# Nanobody replacements against a Microbacterium DUF1905 protein

The target is a DUF1905 domain-containing protein from Microbacterium.

Target sequence: MADPRLEVYRRDQVYPVRMIIEFDGDVFRWDAREDSAWFFTAVPPELSEEIREIPRPYRGFGSVRVRAQIGGSEWSTSIFPGSSGSYVLPLKKKVRDAESLVEGGPVSVRLEVLDG

Starting nanobody, numbered sequentially along the chain: EVQLVESGGGLVQPGGSLRLSCAASGVTFVIPAKGWFRQAPGKGREFVATHSNFLGDDRTNYADSVKGRFTISRDNAGNSVYLQMNSLRAEDTAVYYCLFLTLSDPDDARVYYYWGQGTQVTVSS

Co-folded model of the target and the binder:
């Protein structure tokens, strides 16, 4: 009953890890190739470090599943390791159009981390 | 359609070396990340090594168990990935899978993962 290993095991089964972060960022463009432009916003480095500290199986290329919300738009996606220690959130066209997101413009983001 | 073909597996003695290759065919899009995973009998699939140039930032990662012994590399065209495995140990015995991350649909911001069929590596006396 008081075995520390049992307590850790029970904690892993009873307490789902939830992390919800909110941040402001800018929309930036990446030309993955000449005719394929992608748009992102970066999760601030300090919040990105907090996300990295959550224990999880290494999935794909270090991606983390999230539920994202910007204005009235809410969708499930992944964030990916970017440069400078920040995760990046891809911004699909439907969300950019609905929330009037433009390159170089501001964005306010709420993320719920689903991997944990 | 992208197909991944692994090669280079086989039987090798402890302390030996193998070089795995994985080639993509039918590539019509960007492949910014490539990697190797392995699955030993009765175990889950585990990370071995990855290379990414996502957002133009070259990054290489290794599992602790293989650091210093395995080296991931790729060709200049980016359609192939390699795993040089040196100083092999019995615990490296597994089916090795390559994994590619592709950027196929920027409007939907969709990222696709393609797995190879696997190549057996057996390290035994």
């Amino acid at each position: 009953m008081a075995d520390p290993r049992l307590e850790v095991y029970r904690r892993d089964q009873v307490y789902p890890v939830r992390m919800i972060i909110e941040f402001d960022g800018d929309v930036f463009r990446w030309d993955a190739r000449e005719d394929s432009a992608w748009f992102f916003t970066a999760v601030p480095p300090e919040l990105s470090e907090e996300i990295r500290e959550i224990p999880r199986p290494y999935r794909g290329f270090g991606s983390v599943r999230v539920r994202a919300q910007i204005g009235g738009s809410e969708w499930s996606t992944s964030i990916f390791p970017g440069s400078s220690g920040s995760y990046v959130l891809p911004l699909k066209k439907k969300v950019r159009d609905a929330e009037s997101l433009v390159e170089g413009g501001p964005v306010s983001v709420r993320l719920e981390v689903l991997d944990g | 359609e992208v197909q991944l073909v692994e090669s280079g597996g086989g039987l090798v003695q402890p302390g030996g070396s193998l070089r795995l290759s994985c080639a993509a065919s039918g590539v019509t899009f960007v492949i910014p990340a490539k990697g190797w995973f392995r699955q030993a009998p009765g175990k889950g699939r585990e990370f071995v090594a990855t290379h990414s140039n996502f957002l133009g930032d070259d990054r290489t990662n290794y599992a602790d168990s293989v650091k210093g012994r395995f080296t991931i590399s790729r060709d200049n065209a980016g359609n192939s990935v390699y795993l040089q495995m040196n100083s092999l140990r019995a615990e490296d015995t597994a089916v090795y899978y390559c994994l590619f991350l592709t950027l196929s649909d920027p409007d939907d911001a969709r990222v696709y993962y393609y797995w190879g069929q696997g190549t057996q590596v057996t390290v035994s006396s």

All structures and binding outcomes here are computed predictions, not measurements.

## T28Q+T50L+D105V

Should T28Q+T50L+D105V bind the target worse than the starting design?

Yes, it is predicted to bind worse, so the starting design remains the current lead. In CDR1, Thr28 makes a backbone hydrogen bond to target Arg33, whereas Gln28 only grazes that residue. Leu50 in CDR2 rests on target Phe61 as threonine does, and position 105 in CDR3 stays at the fringe of target Trp38. Binder Tyr113 also loses its packing against Phe61. These losses may explain the decline, but no single replacement can be blamed.

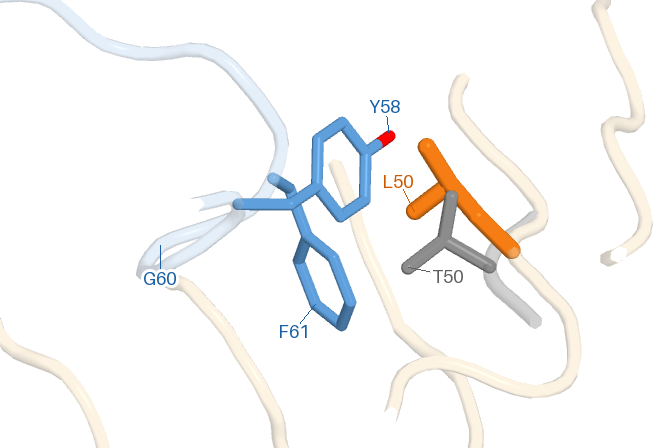
T50L is shown with target Tyr58, Gly60 and Phe61, with the old side chain gray, the new one orange and target residues blue. Dashes in these pictures mark polar contacts in a single prediction; a bond that most other predictions lack is treated as absent in the text.

## P32Y

Is P32Y affinity-enhancing, affinity-reducing or affinity-neutral?

Affinity-reducing, by prediction. Pro32 in CDR1 hardly reaches target Trp30, while tyrosine lies against target Phe80 and hydrogen-bonds to the backbone of Pro81. However, binder Phe54 loses Phe80, and binder Leu55 loses target Phe40 and Val88. The large ring may win its contacts at the expense of CDR2.

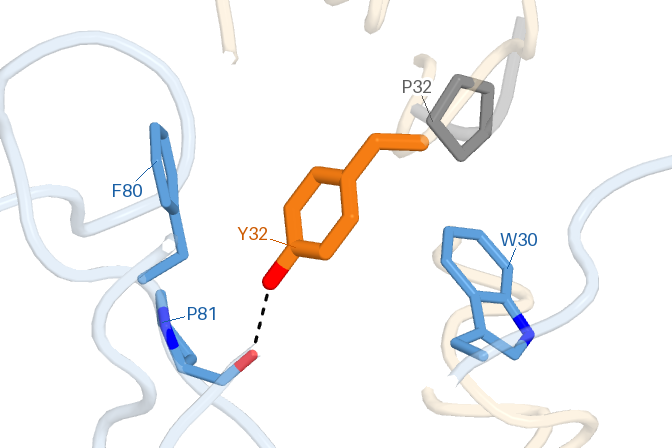
P32Y is shown with target Trp30, Phe80 and Pro81.

## F54L+Y113N

Should F54L+Y113N be considered a downgrade from the current lead?

No, it is modelled as a lateral move and is not kept. Phe54 in CDR2 meets target Trp30, Phe40 and Phe80, of which leucine retains only Trp30. In CDR3, Tyr113 leans on target Phe61 and hydrogen-bonds to Ser63, while asparagine merely brushes Phe61. The contacts do not explain why these losses cost so little.

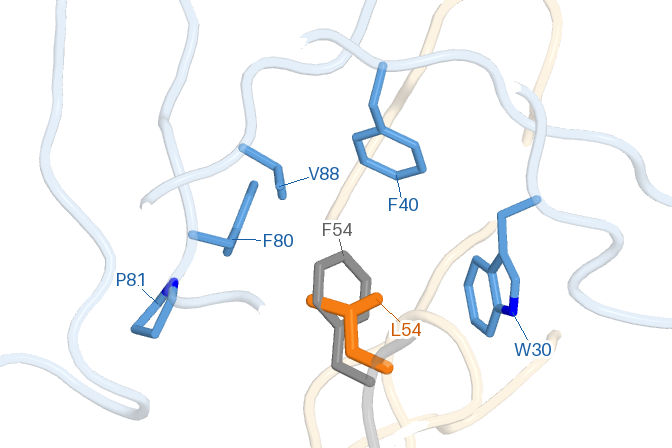
F54L is shown with target Trp30, Phe40, Phe80, Pro81 and Val88.

## F54L

Is F54L alone expected to keep, gain or lose binding?

It is expected to keep it, and the current lead is unchanged. Binder Leu54 again holds target Trp30 while giving up Phe40 and Phe80. In this background, a smaller hydrophobic side chain seems sufficient. Comparison with the previous mutant suggests that Y113N is also roughly neutral.

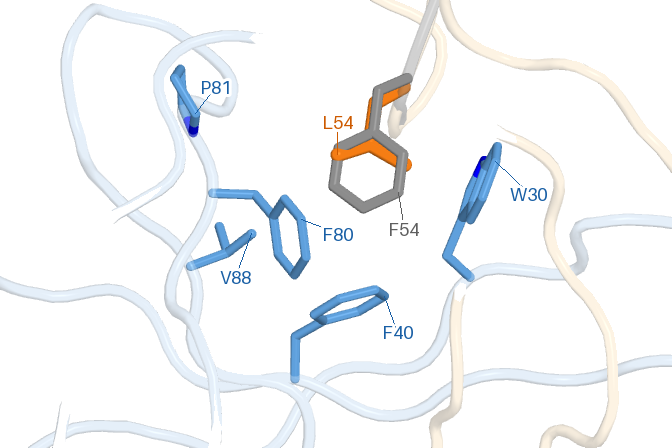
F54L is shown among target Trp30, Phe40, Phe80, Pro81 and Val88.

## L101F

Does L101F reduce the binder's affinity for the target?

No, predicted affinity is steady, and leucine stays. Leu101 in CDR3 sits against target Phe61, and phenylalanine extends to Phe80 as well. Meanwhile, binder Ala109 loses contact with target Trp38. The added aromatic packing may simply be offset by that loss.

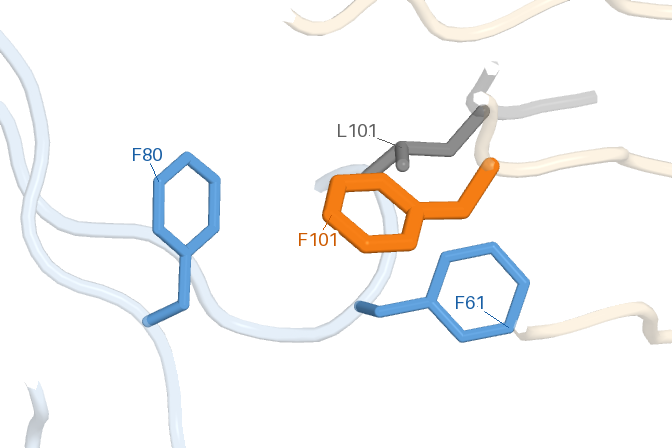
L101F is shown with target Phe61 and Phe80.

## K34M+A109V+V111E

Does K34M+A109V+V111E leave affinity intact?

Yes, computed affinity is intact, though the mutant is not carried forward. Position 34 in CDR1 only skims target Phe61 with either side chain. In CDR3, Val109 keeps target Trp38 and trades Lys92 for Pro90. Binder Glu111 keeps target Phe80, loses Trp38 and adds a hydrogen bond to Ser78. Elsewhere, binder Phe54 leaves target Trp30 and Phe40 and picks up Pro81. Gains and losses appear to balance.

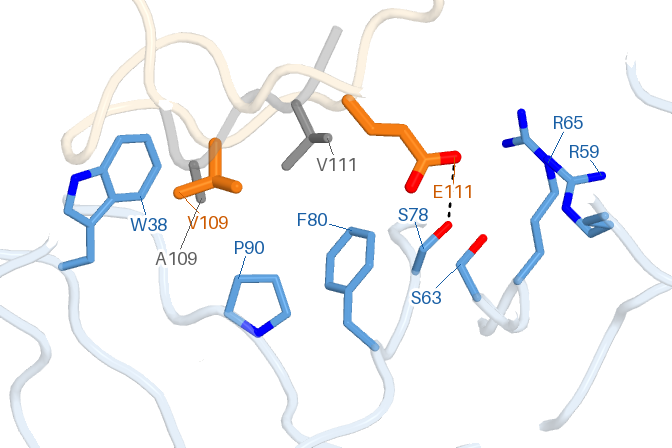
A109V+V111E is shown with target residues including Trp38, Ser78, Phe80 and Pro90.

## L55N

Should the L55N mutant bind less well than the current lead?

Yes, weaker binding is predicted. Leu55 in CDR2 covers a hydrophobic patch formed by target Trp30, Phe40 and Val88. Asparagine leaves it for target Phe28, while binder Phe54 loses Trp30 and binder Thr28 loses its bond to target Arg33. Since asparagine is close to leucine in size, its polar amide is the likely mismatch.

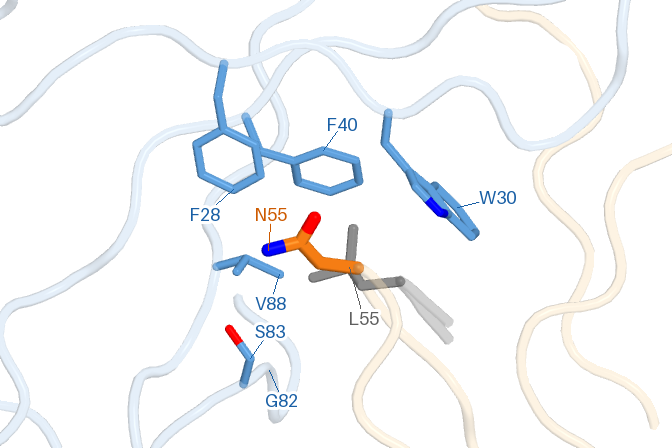
L55N is shown with target residues including Phe28, Trp30, Phe40 and Val88.

## L103A+R110D

How should L103A+R110D be categorised: enhancing, reducing or neutral for affinity?

It is predicted to be affinity-reducing and is dropped. Leu103 in CDR3 spans target Trp30 and Trp38, but alanine reaches only Trp38. Binder Arg110 scarcely meets Trp38, whereas aspartate forms a salt bridge with target Lys92. CDR1 also loses contacts at target Ala32 and Arg33. Lost hydrophobic bulk may outweigh the new charge pair, although neither replacement is tested alone.

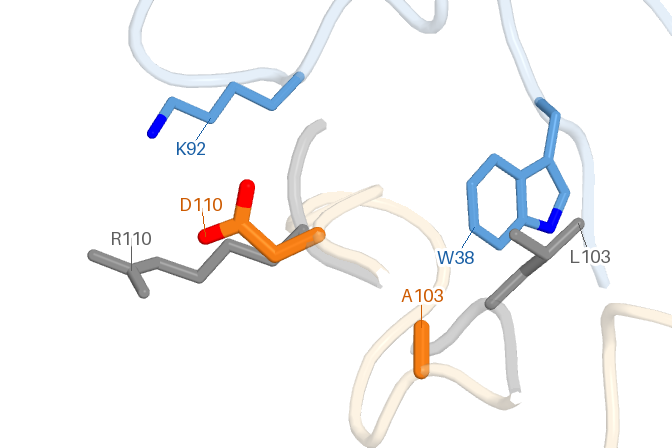
L103A+R110D is shown with target Trp38 and Lys92, with the old binder laid onto the new pose.

## V30L+P32L+A109P

Would V30L+P32L+A109P count as a downgrade?

No, it is a predicted upgrade and becomes the current lead. In CDR1, Val30 contacts target Ala32 and Arg33, while leucine keeps Ala32 and reaches Trp30 and Trp38. Binder Leu32 settles against target Trp30 and Phe80, where proline makes little contact. In CDR3, Pro109 adds target Pro90 to alanine's Trp38 and Lys92.

The pose shifts as well: binder Phe54 gains target Phe28 and Gly82, and binder Leu55 loses target Phe40 and Val88. Fuller nonpolar coverage of the target's aromatic rings is a plausible reason for the gain, but the credit belongs to the set.

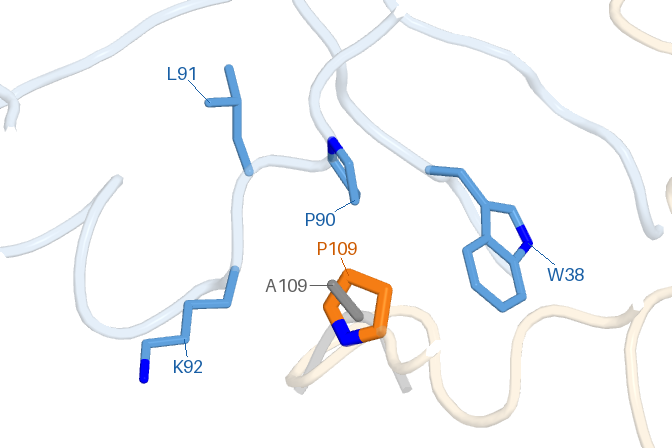
A109P is shown with target Trp38, Pro90, Leu91 and Lys92.

## L32I

Is the L32I mutant likely to keep, gain or lose binding?

It is predicted to keep it, so Leu32 stays in the binder. Isoleucine holds target Phe80 but lets go of Trp30. CDR2 readjusts, with Leu55 regaining target Phe40 and Val88 as Phe54 releases target Phe28 and Gly82. Either branched side chain seems to suit this site.

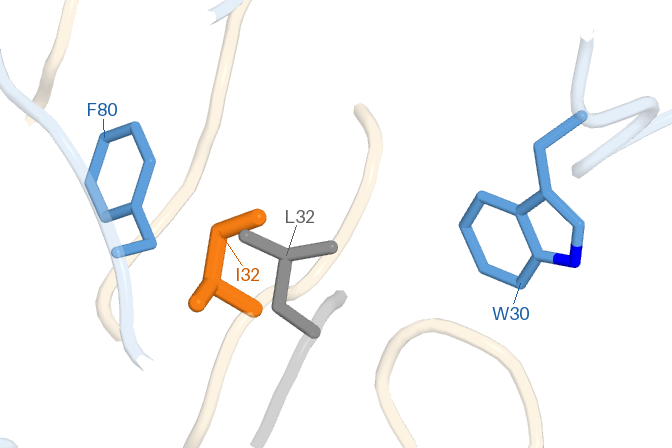
L32I is shown with target Trp30 and Phe80.

## L32M+F54I+P106L

Does L32M+F54I+P106L lower affinity for the target?

Yes, predicted affinity falls sharply. In the current lead, Phe54 nestles among target Phe28, Trp30, Phe40, Phe80, Gly82 and Val88, whereas isoleucine makes only glancing contacts. Binder Met32 keeps Trp30 but loses Phe80. Leu106 in CDR3 meets target Ser36 and Trp38, just as proline does. Loosening CDR1 and CDR2 together on the same aromatic patch probably hurts, though the individual shares are unknown.

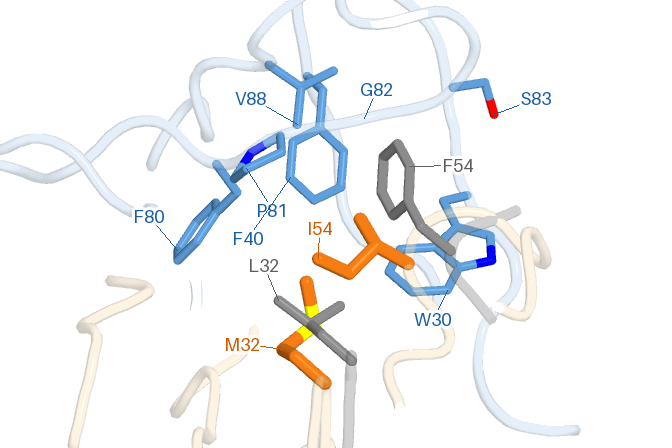
L32M+F54I is shown with target residues including Trp30, Phe40, Phe80 and Val88.

## F54Y

Does F54Y leave the binder's affinity intact?

Yes, modelled affinity is intact, and the current lead stands. Tyrosine gives up much of phenylalanine's site, lying against target Phe80 and Pro81 and hydrogen-bonding to the backbone of Phe61. Binder Leu55 takes over target Phe40 and Val88, which suggests that these CDR2 neighbours can share the job of covering the patch.

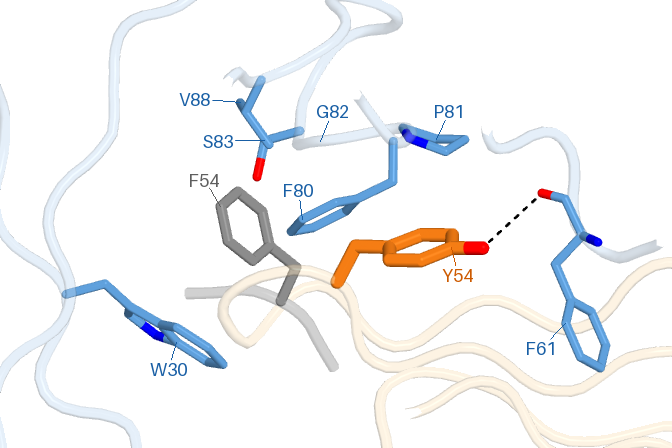
F54Y is shown with target residues including Trp30, Phe61, Phe80 and Pro81.

## R59E+D107W+P109E

Should R59E+D107W+P109E bind worse than the current lead?

Yes, it is computed to bind worse. Arg59 in CDR2 touches target Ser83, while glutamate finds no lasting partner. In CDR3, Trp107 still lies against target Lys93, but the backbone-to-backbone hydrogen bond that aspartate makes there moves to Lys94. Binder Glu109 keeps target Trp38 and Lys92 but loses Pro90, and binder Phe54 slips off target Phe28, Trp30 and Phe40. Poorer nonpolar packing may be responsible, but it cannot be traced to one replacement.

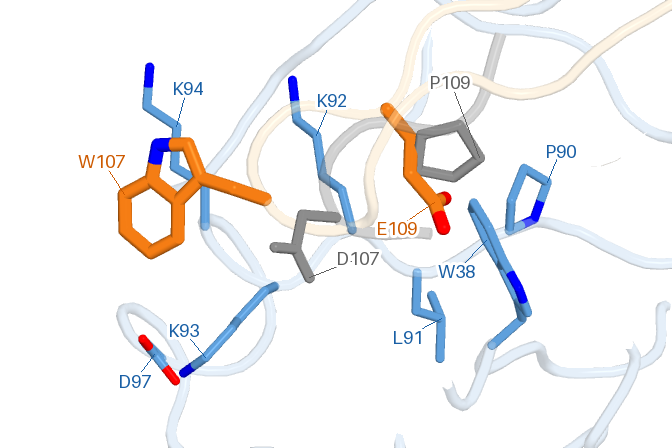
D107W+P109E is shown with target residues including Trp38, Pro90, Lys92, Lys93 and Lys94.

## D105S+R110E

Does D105S+R110E class as affinity-enhancing, affinity-reducing or affinity-neutral?

Affinity-enhancing in the prediction, so both CDR3 replacements join the current lead. Ser105, like aspartate, only grazes target Trp38. Binder Arg110 has no consistent partner in this pose, and glutamate just reaches target Ser76 and Thr77. Such faint contacts do not explain the gain. Reversing the charge at 110 may suit a target surface bearing several arginines and lysines, but its effect is not isolated.

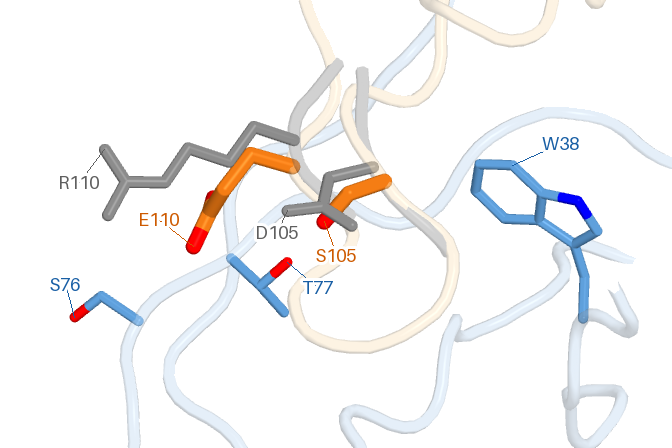
D105S+R110E is shown with target Trp38, Ser76 and Thr77.

## Y113D

Is Y113D a step down from the current lead?

No, it is a predicted step up and is carried forward. Binder Tyr113 lies along target Gly60, Phe61 and Ser63 and hydrogen-bonds to Ser63. Aspartate only skims these residues and target Arg59. Elsewhere, binder Leu101 and Val111 gain target Phe80, and framework Trp115 gains target Gly60.

Removing the ring may let its neighbours settle closer. Yet asparagine appears neutral here in the starting background, so the negative charge near target Arg59, or the altered pose, may matter too.

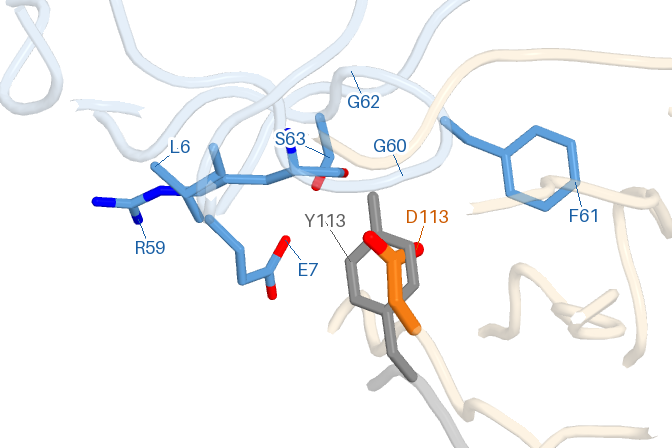
Y113D is shown with target residues including Arg59, Gly60, Phe61 and Ser63.

## L99Y+S104F+P106I

Is L99Y+S104F+P106I expected to keep, gain or lose binding?

It is expected to lose a great deal. Leu99 in CDR3 fits against target Gly60 and Phe61, whereas tyrosine instead hydrogen-bonds to the backbone of target Arg59. Binder Phe104 remains as marginal to target Trp38 as serine, and Ile106 keeps proline's contacts with target Ser36 and Trp38.

The binder also shifts, separating its Leu30 from target Ala32 and its Leu32 from target Trp30. Extra bulk at 99 or the loss of proline's rigidity at 106 could be responsible.

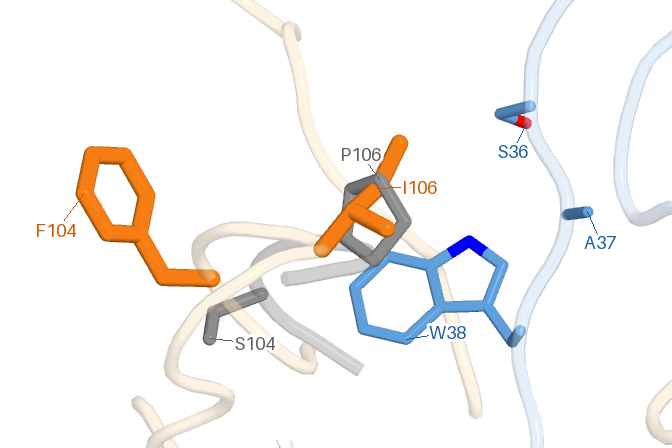
S104F+P106I is shown with target Ser36, Ala37 and Trp38.

## L55Y+P109L

Does L55Y+P109L reduce affinity?

Yes, predicted affinity decreases, and the mutant is set aside. Binder Tyr55 meets target Phe28 and Trp30 as leucine does. Binder Leu109 adds target Trp38 and Leu91 to proline's Pro90 and Lys92. However, binder Val111 loses target Phe80, and Glu110 loses the salt bridge it makes with target Arg65 in the current lead. Proline may hold this part of CDR3 in a useful shape, although Tyr55 could also contribute to the loss.

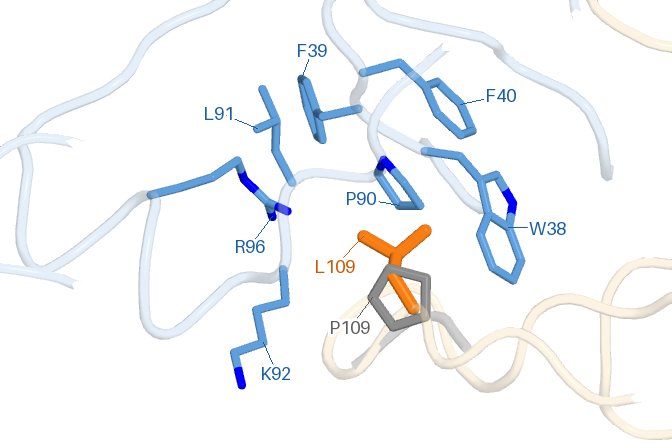
P109L is shown with target residues including Trp38, Pro90, Leu91 and Lys92.

## The resulting design

Which design comes out best, and what does this target want from a binder?

The best carries V30L+P32L+D105S+A109P+R110E+Y113D. It is predicted to bind far better than the start, with a confidently modelled interface.

Final sequence: EVQLVESGGGLVQPGGSLRLSCAASGVTFLILAKGWFRQAPGKGREFVATHSNFLGDDRTNYADSVKGRFTISRDNAGNSVYLQMNSLRAEDTAVYYCLFLTLSSPDDPEVYDYWGQGTQVTVSS

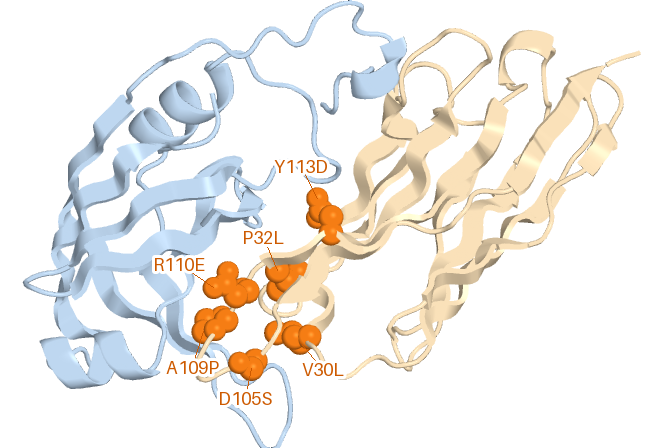
The whole final complex is shown with the target pale blue, the binder pale orange and the side chains that differ from the start as orange spheres.

The predictions favor hydrophobic coverage of target Trp30, Trp38, Phe40 and Phe80, supplied chiefly by binder Leu30, Leu32, Phe54, Leu55 and Leu103. Position 32 also accepts isoleucine, while 54 accepts tyrosine and, in the starting background, leucine. Binder Ala33, Phe37, Thr50, Leu99, Leu101 and Trp115 surround the target loop at Gly60 and Phe61.

Along CDR3, the predictions favor prolines at 106 and 109, the backbone bond from Asp107 to target Lys93, and acidic side chains at 110 and 113. Of the retained replacements, only Y113D is shown to help on its own.

They disfavor tyrosine at binder position 32 and asparagine at 55. With less certainty, because the evidence comes from combined replacements, they also disfavor isoleucine at 54, tyrosine at 99, alanine at 103 and the removal of either CDR3 proline. Overall, they favor preserving the nonpolar fit over adding a hydrogen bond or salt bridge at its expense.